The surface covered by this binder was a short β-strand and the helices and loops around it, on a hydroxyacylglutathione hydrolase C-terminal domain-containing protein from Enterobacteriaceae. The binder was a 90-residue minibinder.

Target sequence: SGGCGRLFEGTPSQMYQSLMKINSLPDDTLICCAHEYTLAIIKFALSILPHDSFINEYYRKVKELRVKKQMTLPVILKNERKINLFLRTEDIDLINEINKETILQQPEARFAWLRSKKDTF

Starting binder: GEERYEQKSPDGKIKIEAPADLEGAVDILFLIARAILDGDPKKLVEAMQEFVKEFPEFFNLPFDILPVNFKLASGRKFNVVFFAEDEDSN

Computed backbone of the complex, before any changes:
Amino acid sequence: SGGCGRLFEGTPSQMYQSLMKINSLPDDTLICCAHEYTLAIIKFALSILPHDSFINEYYRKVKELRVKKQMTLPVILKNERKINLFLRTEDIDLINEINKETILQQPEARFAWLRSKKDTF
Amino acid sequence: GEERYEQKSPDGKIKIEAPADLEGAVDILFLIARAILDGDPKKLVEAMQEFVKEFPEFFNLPFDILPVNFKLASGRKFNVVFFAEDEDSN
Repeated sequence: SGGCGRLFEGTPSQMYQSLMKINSLPDDTLICCAHEYTLAIIKFALSILPHDSFINEYYRKVKELRVKKQMTLPVILKNERKINLFLRTEDIDLINEINKETILQQPEARFAWLRSKKDTF
Repeated sequence: GEERYEQKSPDGKIKIEAPADLEGAVDILFLIARAILDGDPKKLVEAMQEFVKEFPEFFNLPFDILPVNFKLASGRKFNVVFFAEDEDSN
């Protein structure tokens, strides 16, 4: 959860379109990743939005679940939309943060910026 | 791409509605549903590892956004979409 995929053959535009299809699904859709590794993805999100209250609270919850050896998957899409920055490319808080480095007018460009940051994270 | 199938678990408690391409994975899909309902992380991890091994194309980009729908005997429903993790997660 929280990822957009890497090492796949898709272009950033194709990856963006696939993720937007997920974003169109009902709030209660369950997101199930092949491997349990939500903490790394949340850490990436906090590297971009360190003061986001939902992501910080979710990070705390996931750390507690991991200590208790409880499930952090599947993730409800309602929550995934808030923690996965690749689903937030039209969100004003993310746009404002990106604008501190560069002005990217299109959500696909902001998606590509995020992917580049994640690739070097 | 939109062809789908339905199947009930042997005990009749879970019905799957899923892409026809996944008919060969139906037993894995029932294991995933049971692990989710039981809250059993070891069983979920095992079932997901088998799913990725047997059906890796479902986890690649452009990835398949075709949800798998589960309906319980109670009438309650849940939908699941599957991802691969990127390399920094594993």

Every structure and binding outcome here was computed, and none was measured at the bench. Each candidate was made from the best design so far, the incumbent, and compared with it.

At the start, the binder's fourth strand paired with the target's strand through backbone hydrogen bonds from N79, V81 and F83. Its second helix lay against the target's C32, A34 and the loop from M71 to P74.

## Candidate 1

The V52A, E85Q variant was predicted to bind about as well as the incumbent, which stayed. Alanine only grazed the target's A34, where valine had rested. Glutamine kept the loop against the target's C33 and traded H35 for I41. Neither the valine's bulk nor the glutamate's charge seemed essential.

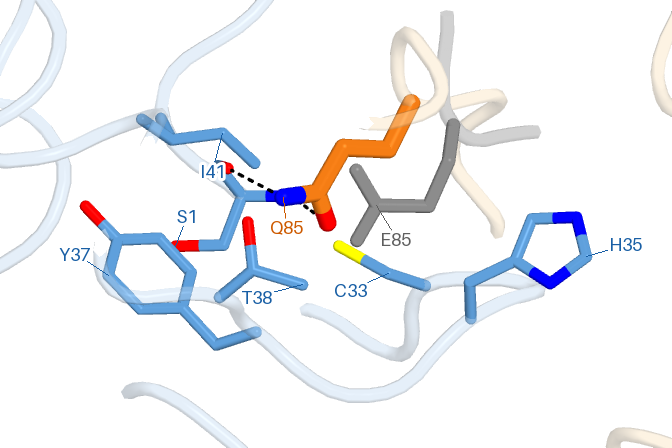
E85Q near the target's C33, H35 and I41, with the old side chain gray, the new one orange and target residues blue. Only one of the repeated predictions is pictured each time, with dashes for its possible hydrogen bonds; the discussion ignores those that don't recur across predictions.

## Candidate 2

L44V with A84V made predicted binding weaker. From the second helix, leucine had reached the target's C32, L73 and P74, whereas the shorter valine merely brushed C32. V84 added only glancing contacts. The lost hydrophobic reach was a plausible cause, though the changes were not tested separately.

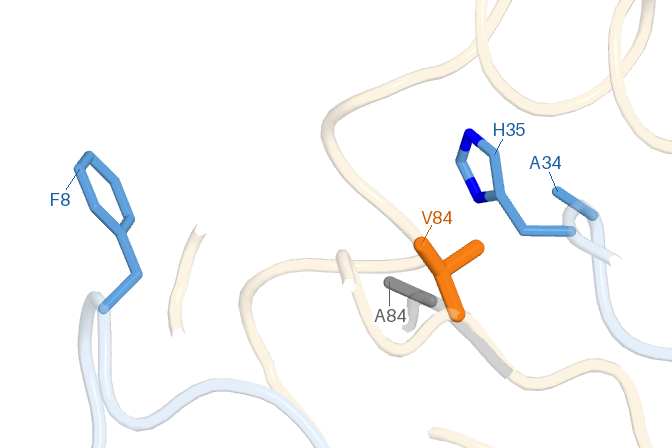
A84V beside the target's F8, A34 and H35.

## Candidate 3

Set against the incumbent, the L61Y, F82M, D86E variant bound the same in the model and was not kept. Tyrosine extended the loop's contact from the target's M15 to G10 and Q14. However, methionine hardly reached the target's C32, and E86 met F8 while giving up aspartate's salt bridge to K118. Gains and losses may have cancelled.

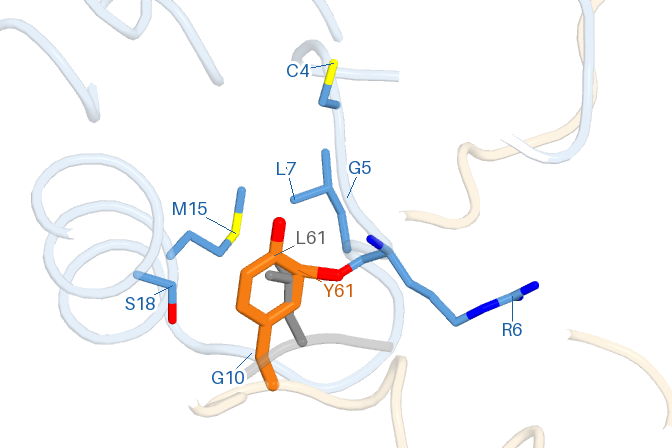
L61Y with the target's G10, M15 and S18.

## Candidate 4

I65L, F82R and F83Y together weakened predicted binding, and the binder shifted. L65 and R82 made only faint contacts. Phenylalanine 83 had nestled among the target's L19, I22 and I31; tyrosine left that greasy patch and lost the backbone hydrogen bond to A34. Its hydroxyl may have been hard to bury there.

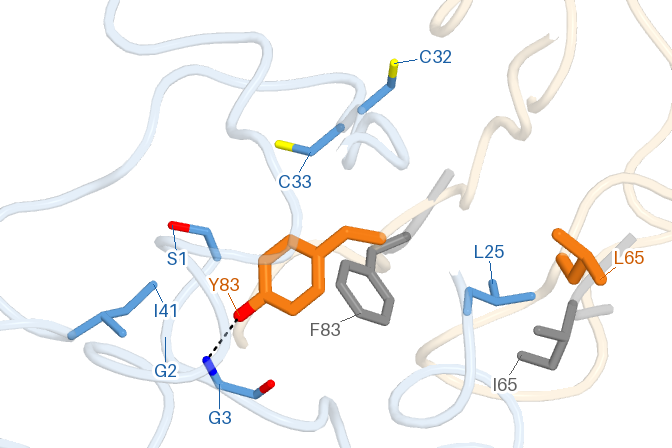
F83Y and I65L with the target's L25, C32 and C33.

## Candidate 5

The L44A, F63G, N79G variant was expected to bind far worse, and the model could not place it reliably. Alanine removed most of the side chain that had reached the target's L73 and P74. Both glycines fell in binder strands, one where N79 had paired with the target's L30. Glycine can still form backbone hydrogen bonds, but its flexibility may have destabilized the sheet.

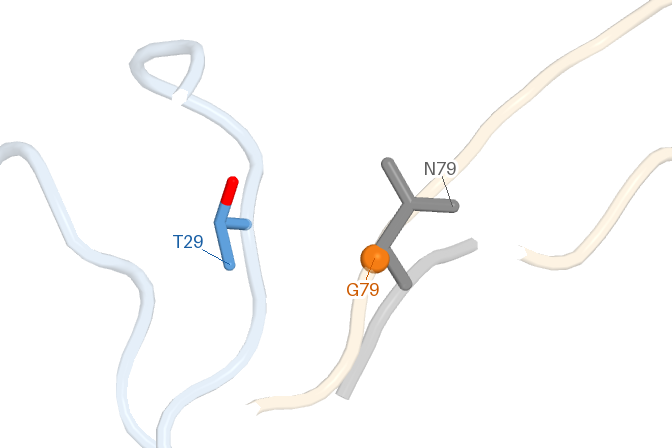
N79G next to the target's T29.

## Candidate 6

L44G with F78Y made computed binding much weaker, leaving no trustworthy complex to inspect. Glycine erased leucine's hydrophobic side chain and is also a poor helix former. Tyrosine added a hydroxyl to a ring that had leaned on the target's L30. Either change could have contributed.

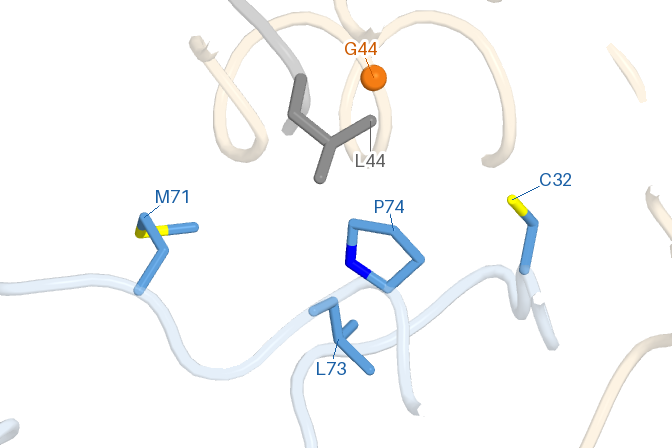
L44G with the target's C32, M71, L73 and P74.

## Candidate 7

Compared with the incumbent, the I36M, V81Y, F82L variant bound far more weakly in the prediction, with no dependable docking position. The original residues had touched the target's L30, I22 and C32, respectively. V81 had also sat in the middle of the strand pairing, so crowding by tyrosine was one possible explanation.

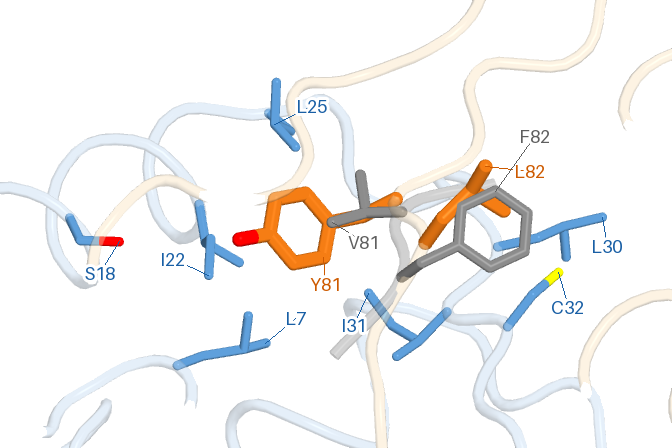
V81Y and F82L with the target's I22, L30, I31 and C32.

## Candidate 8

V80L with E85D weakened modelled binding. Leucine touched the target's L30 and C32 just as valine had, though it is less suited to a strand. The shorter aspartate only skimmed the target's C33 and H35, and the binder's L44 slipped off the target's L73. The same partners at position 80 did not guarantee an equally good fit.

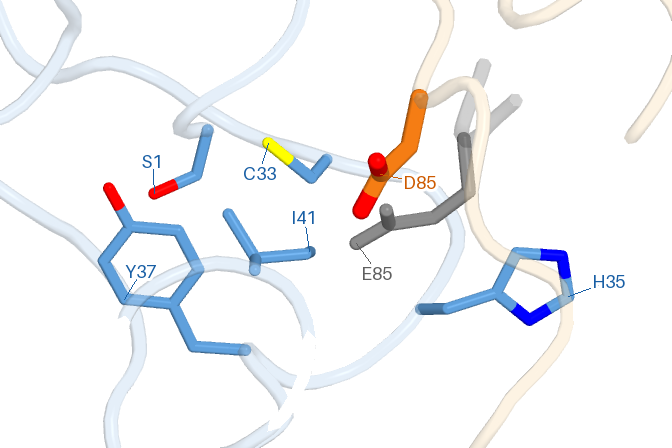
E85D near the target's C33, H35 and Y37.

## Candidate 9

The L61N, F83V, N90E variant was predicted to bind better and became the incumbent, carrying all three changes forward. N61 left the target's M15, E90 left H35, and V83 kept its backbone bond to C32 without filling phenylalanine's hydrophobic patch. Meanwhile, the binder's F63 settled on the target's Q14 and M15, and V81 reached I31. The changed residues mostly lost contacts, so any benefit may have come through their neighbours.

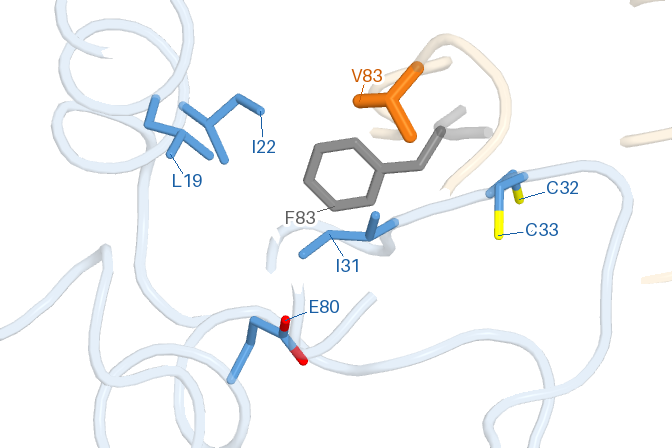
F83V with the target's L19, I22, I31 and C32.

## Candidate 10

E3P, F63G and A84N made predicted binding weaker and moved the binder. Position 3 stayed clear of the target, and N84 just grazed its A34. G63 retained a backbone hydrogen bond to the target's S18 but had no ring to cover Q14 and M15, which was the likeliest cost.

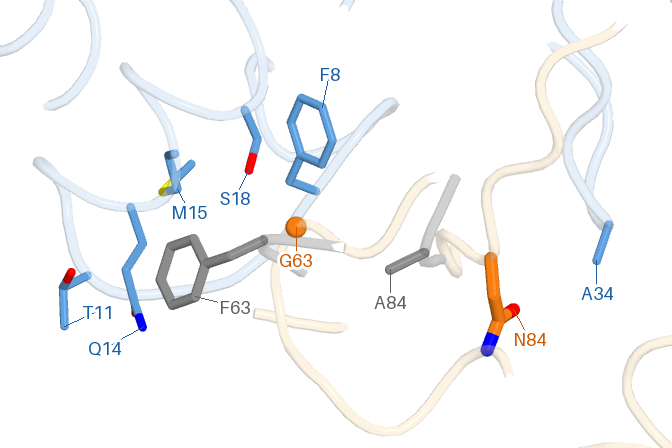
F63G and A84N with the target's Q14, M15, S18 and A34.

## Candidate 11

Against the incumbent, the K42G, L44A, V80I variant was the weaker binder in the model. Position 42 remained marginal. Alanine 44 let go of the target's L73 and P74, while I80 kept L30 but lost C32. The binder's I36 moved onto the target's C32 and P74, apparently without making up the difference.

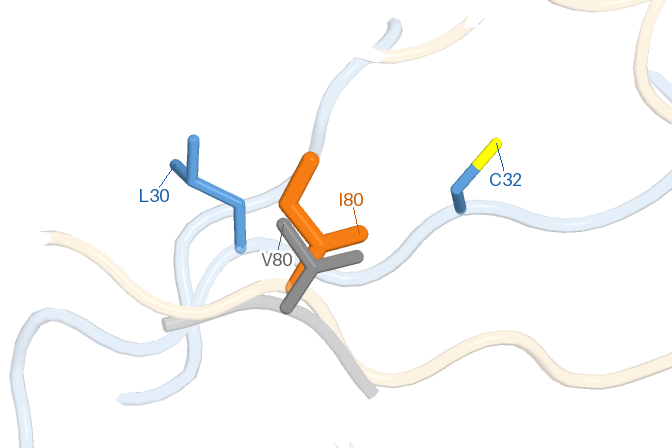
V80I beside the target's L30 and C32.

## Candidate 12

M48F, I65L and E85Y had no real effect on predicted binding, so the incumbent stood. F48 added the target's A34 to methionine's contacts with C32 and C33, and L65 met K21 and I22 as isoleucine had. Y85 lost glutamate's hydrogen bond to the target's H35 and found no lasting partner, perhaps offsetting the gain.

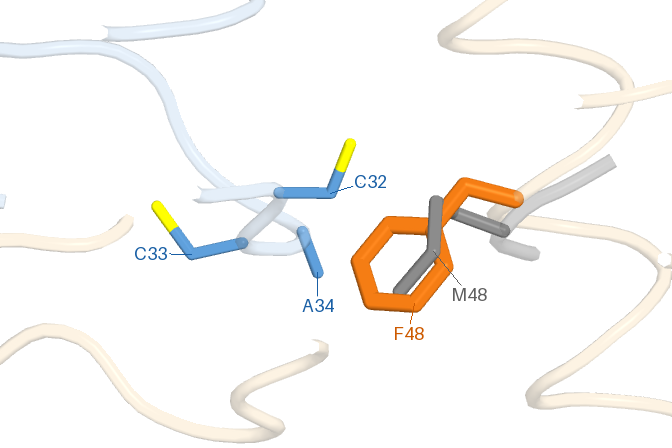
M48F with the target's C32, C33 and A34.

## Candidate 13

The I65F, A84N, E85F variant was expected to bind better, and it took over as incumbent. F65 laid a larger hydrophobic surface against the target's K21 and I22, and N84 met A34. F85 exchanged the hydrogen bond to the target's H35 for contact with L19 and C33, partly reoccupying the patch that F83 had vacated. Tyrosine had not done so, perhaps because of its hydroxyl. The binder's E87 also gained a salt bridge to the target's K118. The credit belonged to the set, especially as A84N had already appeared in a losing candidate.

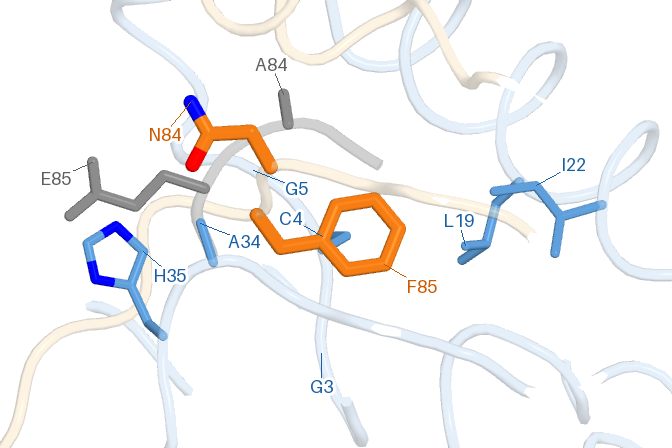
E85F and A84N with the target's L19, I22, A34 and H35.

## Candidate 14

F65I, F82P and E87Q left computed binding about the same and were dropped. I65 covered the target's S18, K21 and I22, suggesting that a ring was not required there. P82 scarcely touched the target's C32, and Q87 replaced the salt bridge to K118 with a hydrogen bond to H35. Proline usually disrupts strands, and the contacts did not explain why it was tolerated.

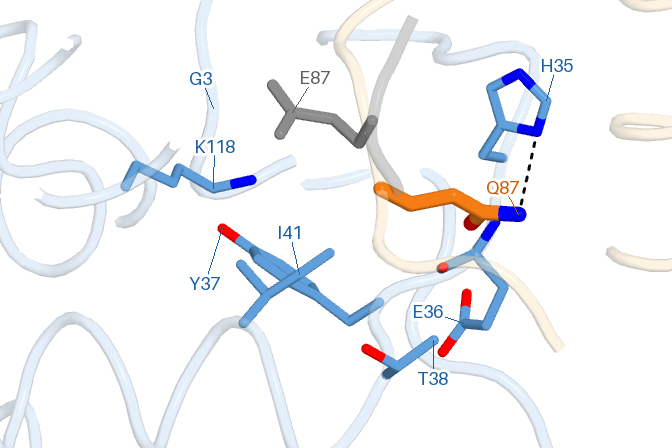
E87Q with the target's H35, Y37, I41 and K118.

## Candidate 15

Relative to the incumbent, the N61F, P67L variant was predicted to bind tighter, and it became the new incumbent. Neither old residue had held steady contact. In a shifted pose, F61 lay against the target's L7 and F8, and L67 reached L25. Burying hydrophobic surface at both sites plausibly outweighed the loss of the binder's E87 salt bridge and of F85's contact with the target's L19.

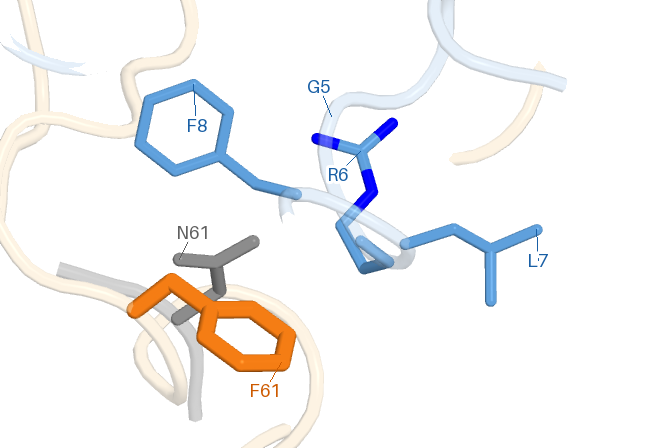
N61F with the target's R6, L7 and F8, the old binder superimposed on the new pose.

## Candidate 16

L31K, F63G and V81A weakened predicted binding. The binder's position 31 stayed out of the interface. F63 had by now been touching the target's M15, L19 and F86, and glycine lost these along with the hydrogen bond to S18. A81 preserved the strand pairing but no longer reached the target's I22 and I31. Backbone pairing seemed to need hydrophobic side chains around it.

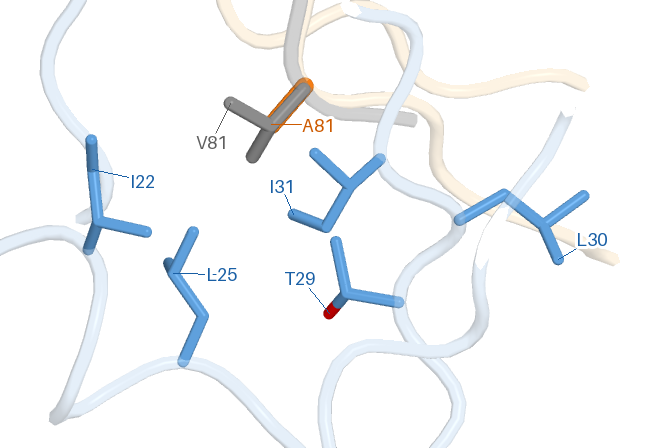
V81A with the target's I22, L30 and I31.

## Candidate 17

The I36M, F65D, V83L variant bound worse in the model, again with a shifted pose. M36 still met the target's L30. Aspartate abandoned the target's S18, K21 and I22, probably because a short, charged side chain suited that helix face poorly despite the nearby lysine. L83 reached the target's I22 and I31 but lost the backbone bond to A34 that V83 had by then formed.

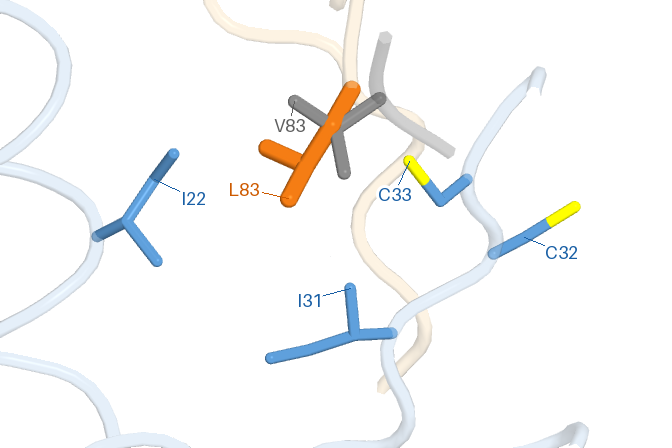
V83L with the target's I22, I31, C32 and C33.

## What the target wanted

Candidate 15 was the best design overall, with a confidently modelled interface and far better predicted binding than the start. It carried L61F, I65F, P67L, F83V, A84N, E85F and N90E.

Final binder: GEERYEQKSPDGKIKIEAPADLEGAVDILFLIARAILDGDPKKLVEAMQEFVKEFPEFFNFPFDFLLVNFKLASGRKFNVVFVNFDEDSE

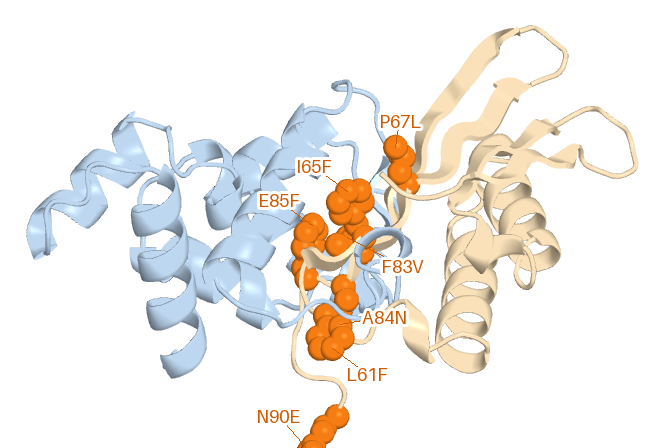
The final complex, with the target pale blue, the binder pale orange and side chains that differ from the start as orange spheres.

The predictions favored a binder strand paired through positions 79, 81 and 83 with the target's L30, C32 and A34, with compact, strand-friendly valines at 80, 81 and 83. Around that pairing, they favored hydrophobic cover: the binder's L44 on the target's C32, L73 and P74; F63 on M15, L19 and F86; and phenylalanine or isoleucine at 65 on S18, K21 and I22. The binder's F61, L67 and F85 extended this cover to the target's L7 and F8, L25, and I31 and C33, respectively. Individual salt bridges to the target's K118 appeared dispensable.

The predictions argued against shortening the binder's L44, putting glycine at 63 or aspartate at 65, and placing tyrosine at 81 or 83. Because every candidate combined changes, these preferences remained inferences, best supported at positions 44 and 63, where every replacement came with weaker predicted binding.